Student: The target is a bacterial Gfo/Idh/MocA-like oxidoreductase N-terminal domain-containing protein.

Target sequence: MNNKRLGIGFIGGGFITRFHIQSLLAVRDVDVIGVMSKTLKSAEESADLANQIGVGDNAKAYKSITDMIADPKINALWVCSPNFARIETFEEIANAISSGKR

Starting nanobody, with each chain numbered sequentially: QVQLVESGGGMVQPGGSLRLSCAASGFTFDDYAMSWVRRAPGKGPEWVSDIFSQGDLIYYADSVKGRFTISRDNAKNTLYLQMNSLKPEDTALYYCVKDNGGDGPFDGSWGQGTQVTVSS

Predicted starting complex, target first:
């Protein structure tokens, strides 16, 4: 990968996702590219937040995971689901987001 | 108003199959994830499966993986659950749930449920 910037697609548009979006203010070379959520409205709110605070690169709400992962700017997925699938989701986050960024 | 009407339940022998349907109205169906939740006699609710609004992101409870298939037809505003290899422990009232986007699998709009009974 010649591009050093991390382009994040979020799965989850609720409070946890917005908390992480705000945390990216302290992180360099990371952009929010897309948000997908259980409701379109919450995905739109979180993408709008990312753009408003300057961590979004024209962040968009997506209804389809297929469409979101097709965006060439996305090279990481962050799963932020607070429901009963939470244990698998948190393990996937821990396994996939072995973060070198702070 | 949100209306969710489940159908397709019934009595079936172990190893059998059933297909549940949920007709949805009163909201923009393809803007919402949908869920199936079941309640066995004398027990609290148990989440079964989620399907995201376009049907291309799907989660299952471990107890039903490989046996149940959730799907949706957004043109018909209908949610489905194909249940194969049914076991007596699948006996429950099955509910269609419209997800409200935040607080967990049981905090949404619920239908009336359709009874599934698996017995010899």
């Amino acid at each position: 990968m010649n591009n050093k910037r991390l382009g994040i697609g979020f799965i989850g548009g609720g409070f946890i996702t917005r908390f992480h979006i705000q945390s990216l203010l302290a992180v360099r070379d990371v952009d929010v590219i897309g948000v997908m959520s259980k409701t379109l409205k919450s995905a739109e709110e979180s993408a709008d937040l990312a753009n408003q605070i300057g961590v979004g690169d024209n962040a968009k709400a997506y209804k389809s995971i297929t469409d979101m992962i097709a965006d060439p700017k996305i090279n990481a997925l962050w799963v932020c689901s607070p429901n009963f699938a939470r244990i698998e989701t948190f393990e996937e986050i821990a396994n996939a987001i072995s973060s070198g960024k702070r | 108003q949100v209306q969710l009407v489940e159908s397709g339940g019934g009595m079936v022998q172990p190893g059998g199959s059933l297909r549940l349907s949920c007709a949805a109205s009163g909201f923009t169906f393809d803007d919402y994830a949908m869920s199936w939740v079941r309640r066995a006699p004398g027990k609290g609710p148990e989440w079964v499966s989620d399907i995201f609004s376009q049907g291309d992101l799907i989660y299952y409870a471990d107890s039903v993986k490989g046996r149940f298939t959730i799907s949706r037809d957004n043109a018909k505003n209908t949610l489905y659950l194909q249940m194969n290899s049914l076991k007596p422990e699948d006996t429950a009232l099955y509910y269609c749930v419209k997800d409200n986007g935040g607080d967990g699998p049981f905090d949404g709009s619920w239908g009336q449920g359709t009874q599934v009974t698996v017995s010899s």

Tutor: All structures and outcomes here are computed predictions, untested by experiment.

Student: The first candidate makes the change F52I in the binder's CDR2, where F52 rests against target I11, M36, S37 and K38. What happens?

Tutor: Predicted affinity falls sharply, and no reliable binding mode emerges. Isoleucine probably cannot cover that patch as a flat ring does. The starting design remains the template.

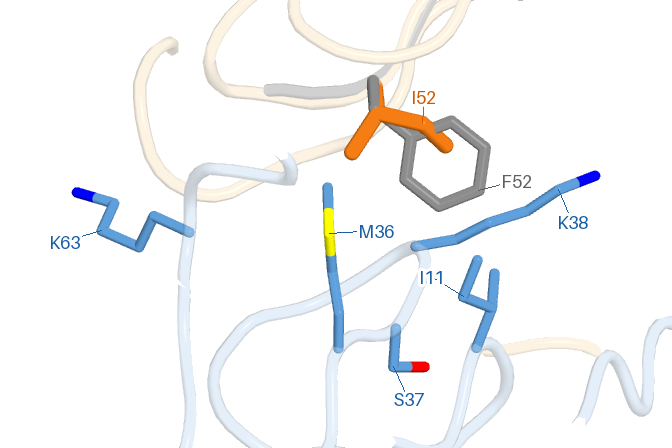
F52I overlaid on the template's pose near target I11, M36, S37 and K38, with the old side chain gray, the new orange and target residues blue. Dashes in these pictures mark polar contacts in a single prediction; some don't hold up in repeat predictions, and the text doesn't count them.

Student: What about D31Q, D56N and G101N? Binder D31 contacts target L40 and forms a salt bridge with K63, D56 hydrogen-bonds to the target's S64–T66 stretch, and G101 grazes target T39.

Tutor: This candidate is predicted to bind more weakly, and its placement is uncertain. Neutralizing the aspartates may weaken their polar contacts.

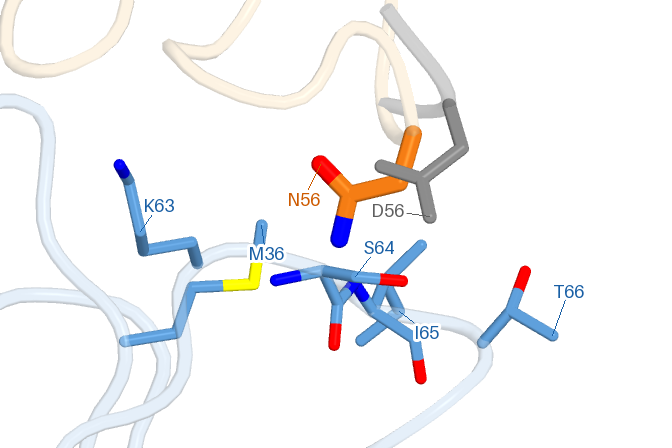
D56N overlaid on the template's pose beside target S64, I65 and T66.

Student: And D99R with G101L, in CDR3? Binder D99 forms a salt bridge with target K38, while G101 skims target T39.

Tutor: The modelled interface deteriorates badly, leaving no dependable contacts to inspect. Arginine may repel K38, though the leucine could also contribute.

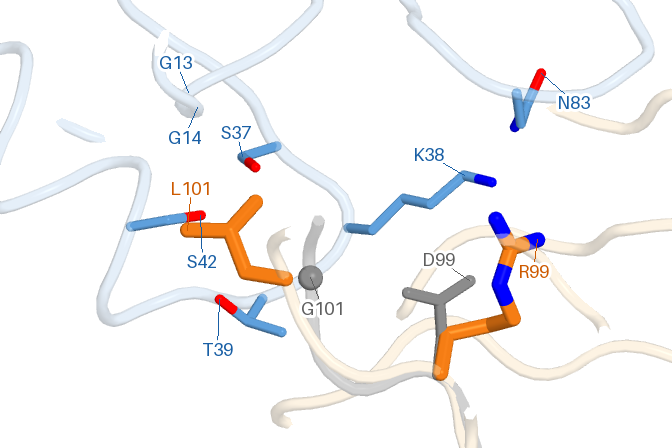
D99R and G101L overlaid on the template's pose near target K38 and T39.

Student: How do D31R and F52L fare? Binder D31 meets target L40 and K63, and F52 covers the patch around target M36.

Tutor: They are far inferior by the score, with no convincing pose. Plausible causes are a positive charge near K63 and the missing aromatic ring.

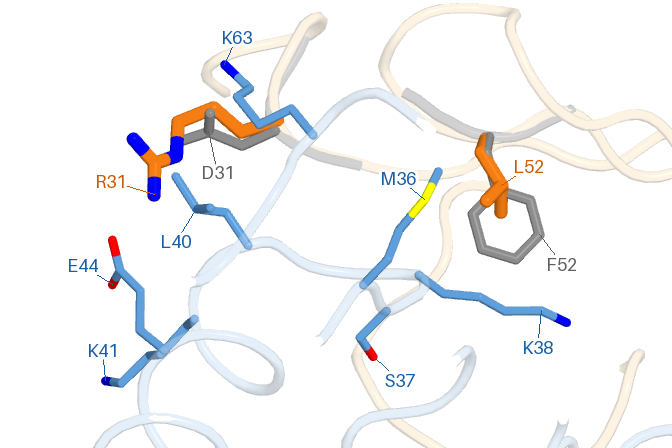
D31R and F52L overlaid on the template's pose near target M36, L40 and K63.

Student: Next come S53N, D56N and D99T. Binder S53 hydrogen-bonds to target K63's backbone, D56 engages target S64–T66, and D99 pairs with target K38.

Tutor: Together they are predicted to destabilize the complex greatly. The geometry is unresolved, and with several polar contacts altered, I cannot single one out.

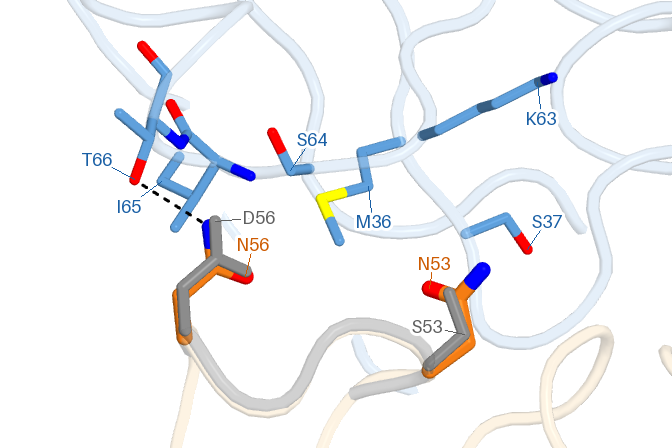
S53N and D56N beside target K63, S64, I65 and T66.

Student: What of F52I, S53G and L57N? Binder F52 and L57 share target I11 and M36, L57 also reaches I65, and S53 bonds to target K63.

Tutor: Predicted affinity drops steeply, and the binder has no clear placement. Losing the ring while making position 57 polar probably leaves the hydrophobic patch poorly covered.

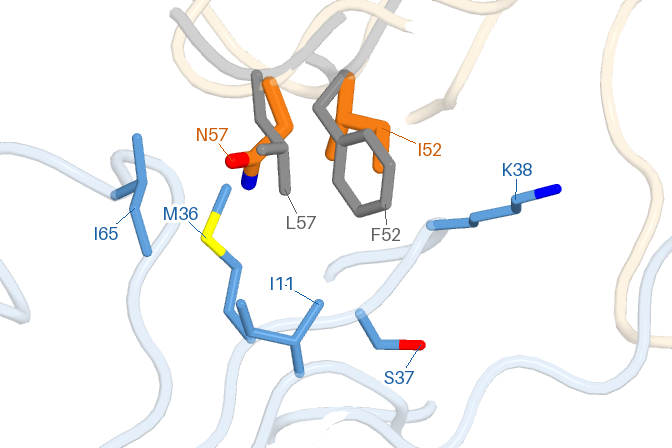
F52I and L57N overlaid on the template's pose near target I11, M36 and I65.

Student: Consider A33Q, G102Y and P105Y. Binder A33 lies against target K38, their backbones hydrogen-bonded. G102 has no lasting contact, and P105 touches target N83 and F84.

Tutor: The candidate is predicted to bind far more weakly. No trustworthy pose shows why, though larger side chains might crowd the interface.

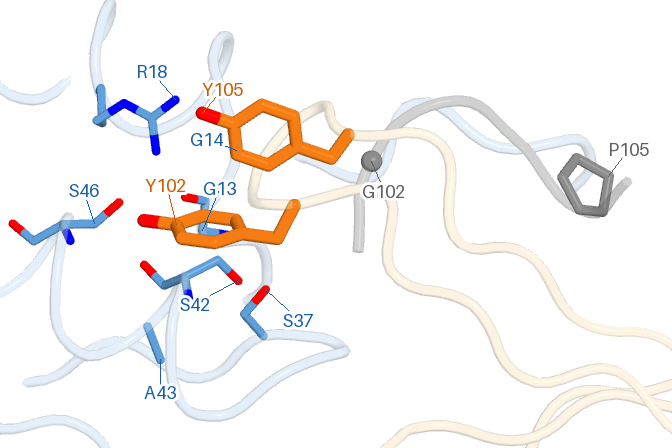
G102Y and P105Y overlaid on the template's pose with target G13, G14, R18 and S42.

Student: And D30W, L57W and P105W? Binder D30 forms a salt bridge with target K63, L57 meets target I11, M36 and I65, and P105 meets target N83 and F84.

Tutor: The modelled interface deteriorates severely, and its arrangement is uncertain. The lost charge pair or the tryptophans' bulk could be responsible.

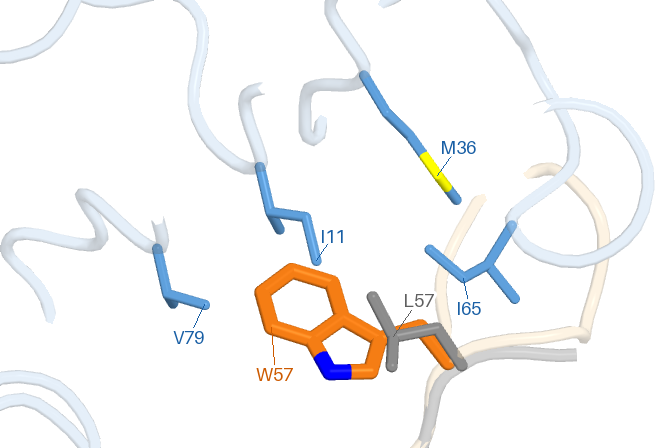
L57W overlaid on the template's pose among target I11, M36, I65 and V79.

Student: What follows from Q54V, D56S and G101L? Binder Q54 leans on target K63 and S64, D56 bonds to target S64–T66, and G101 brushes target T39.

Tutor: Predicted affinity falls, with no reliable structure to explain it. Serine may be too short to reproduce the aspartate's hydrogen bonds.

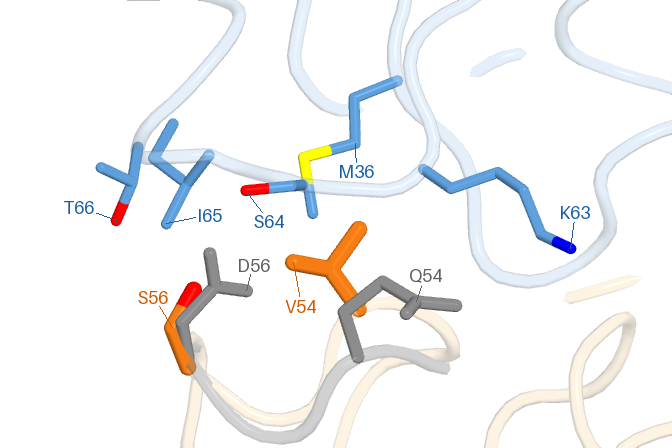
Q54V and D56S overlaid on the template's pose beside target K63 through T66.

Student: How about F52Y, G102R and P105W? Binder F52 covers target I11 and M36–K38, G102 lacks a steady partner, and P105 touches target N83 and F84.

Tutor: Predicted affinity is essentially unchanged, so the template stays. Y52 keeps M36, S37 and K38 but loses I11, while R102 and W105 make no persistent contact. This suggests that an aromatic ring suits position 52 and that the proline's contacts are dispensable.

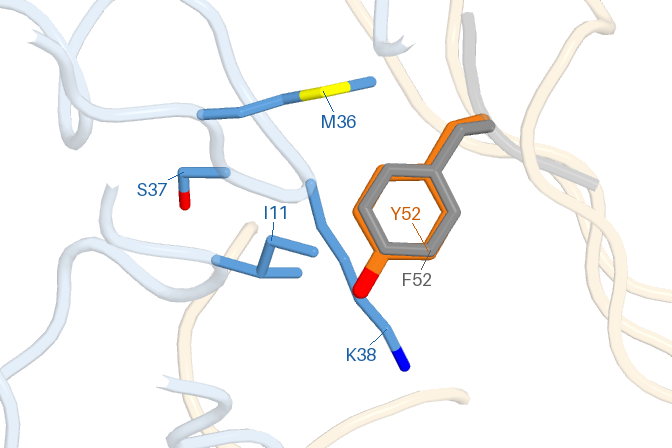
F52Y with target I11, M36, S37 and K38.

Student: Next are A33S and Q54G. Binder A33 sits against target K38 with a backbone hydrogen bond, and Q54 rests on target K63 and S64.

Tutor: The modelled interface improves, and this becomes the template. Binder S33 adds a hydrogen bond to K38's backbone, and G54 bonds backbone to backbone with K63. The pose shifts, bringing binder S53 against K63 and taking F52 off K38. Glycine's flexibility may allow the new backbone pairing, but either change could explain the gain.

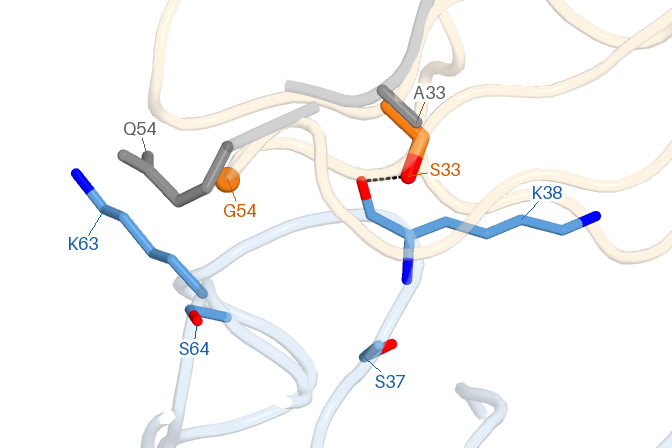
A33S and Q54G with target S37, K38, K63 and S64.

Student: What does D99Y do alone? Binder D99 lies against target K38 and pairs with its charge.

Tutor: Predicted affinity rises, and the change joins the template. Y99 presses against K38 and hydrogen-bonds to it, while binder F52 regains its K38 contact. The ring probably suits the lysine's long hydrocarbon stem, with binder D50 still supplying a salt bridge.

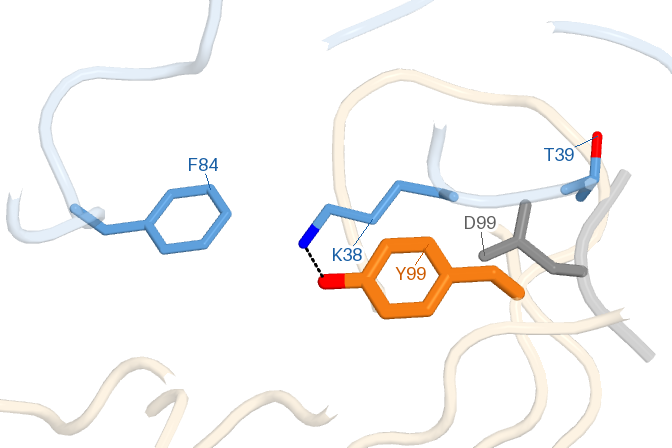
D99Y with target K38, T39 and F84.

Student: And D30E with F52I on this template? Binder D30 pairs with target K63, and F52 covers target I11 and M36–K38.

Tutor: By the score it is far inferior, and no pose is dependable. Glutamate preserves the charge, so I suspect the isoleucine, which is also very costly alone in the starting design.

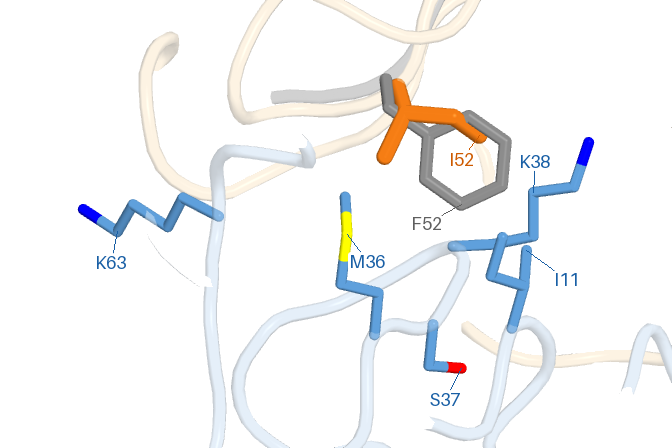
F52I overlaid on the template's pose near target I11, M36 and K38.

Student: What about G54Q? Binder G54 shares a backbone hydrogen bond with target K63.

Tutor: It is predicted to destabilize the complex, so glycine stays. Q54 touches target K63 and S64 but loses that bond, and binder S53 returns from packing against K63 to bonding with its backbone. This isolates a benefit of glycine, probably the backbone fit it permits.

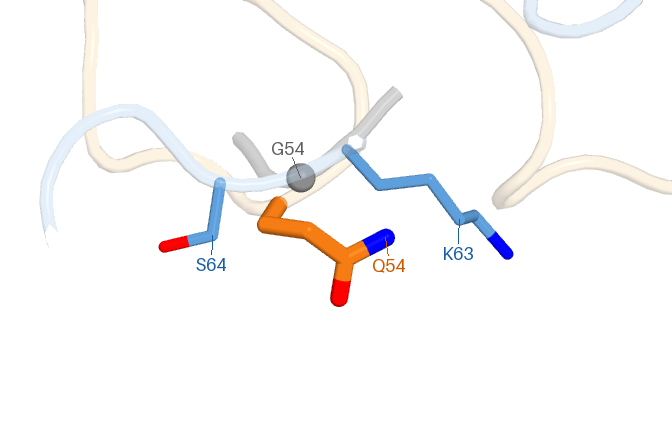
G54Q beside target K63 and S64.

Student: And S53E? Binder S53 sits against target K63.

Tutor: Predicted affinity plunges, and the binder cannot be placed with confidence. Despite the nearby lysine, glutamate may be too long for this spot, or be repelled by the binder's own aspartates.

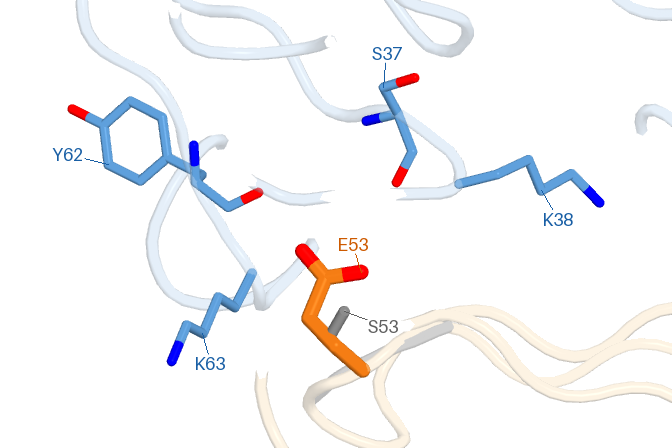
S53E overlaid on the template's pose near target S37, Y62 and K63.

Student: How do S33A, S53P and G104S fare? Binder S33 touches target K38 and bonds to its backbone, S53 touches target K63, and G104 has no stable contact.

Tutor: This candidate is predicted to bind more tightly and becomes the template. A33 gives up serine's extra hydrogen bond, P53 still meets K63, and S104 finds no steady partner. The contacts don't explain the gain. Proline may stiffen CDR2 in a useful shape, but its effect is not isolated.

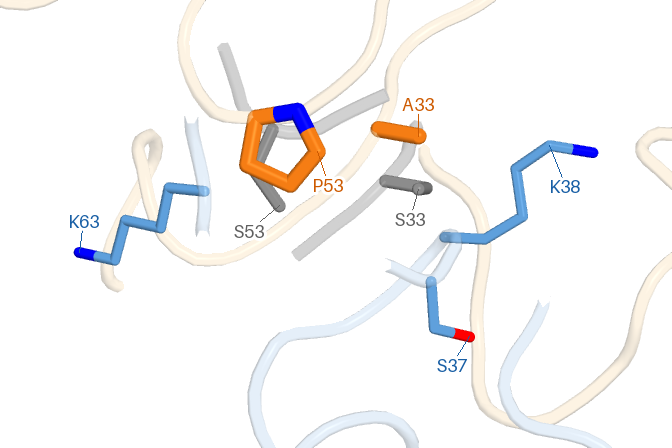
S33A and S53P with target S37, K38 and K63.

Student: What about D30K, P53G and L57F? Binder D30 pairs with target K63, P53 rests on that lysine, and L57 contacts target I11, M36 and I65.

Tutor: The modelled interface deteriorates greatly. K30 puts a positive charge near K63, G53 scarcely reaches it, and F57 loses M36, although binder Y59 gains contact with target S81. Repulsion and looser packing probably combine.

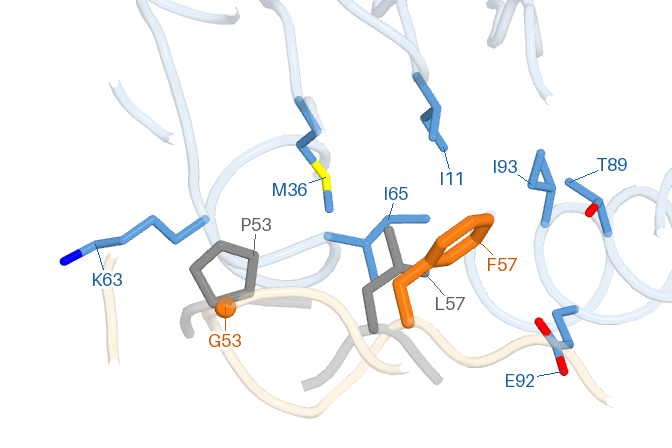
P53G and L57F with target I11, M36, K63 and I65.

Student: Which design ranks highest overall?

Tutor: The template carrying S53P, Q54G, D99Y and G104S. It is far superior to the start by the score, with a confidently modelled interface.

Its sequence: QVQLVESGGGMVQPGGSLRLSCAASGFTFDDYAMSWVRRAPGKGPEWVSDIFPGGDLIYYADSVKGRFTISRDNAKNTLYLQMNSLKPEDTALYYCVKYNGGDSPFDGSWGQGTQVTVSS

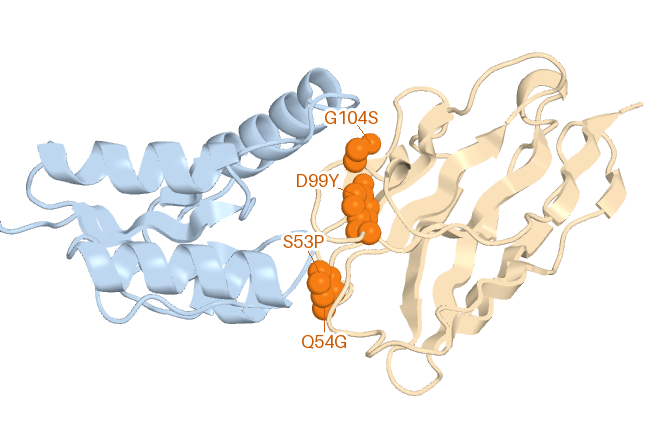
The whole final complex, with the target pale blue, the binder pale orange and side chains that differ from the start as orange spheres.

Student: What does this target want from a binder?

Tutor: The predictions favor surrounding the target's loop lysines, K38 and K63. K38 takes a salt bridge from binder D50, a backbone bond from A33 and packing from Y99, where tyrosine outranks aspartate. K63 takes charge pairs from binder D30 and D31, packing from a compact P53 and a backbone bond from G54, where glycine outranks glutamine.

They also favor an aromatic residue at binder position 52 and leucine at 57 over target I11, M36 and I65, with binder D56 hydrogen-bonding along target S64–T66. At the edge, binder W47 and P105 meet target F84, though the proline appears replaceable.

The clearest things to avoid in the binder are isoleucine at 52 and glutamate at 53. The predictions also disfavor positive charges facing the target lysines, replacing D56, and bulky or polar residues at 57, but those cautions rest on combined changes and are less certain.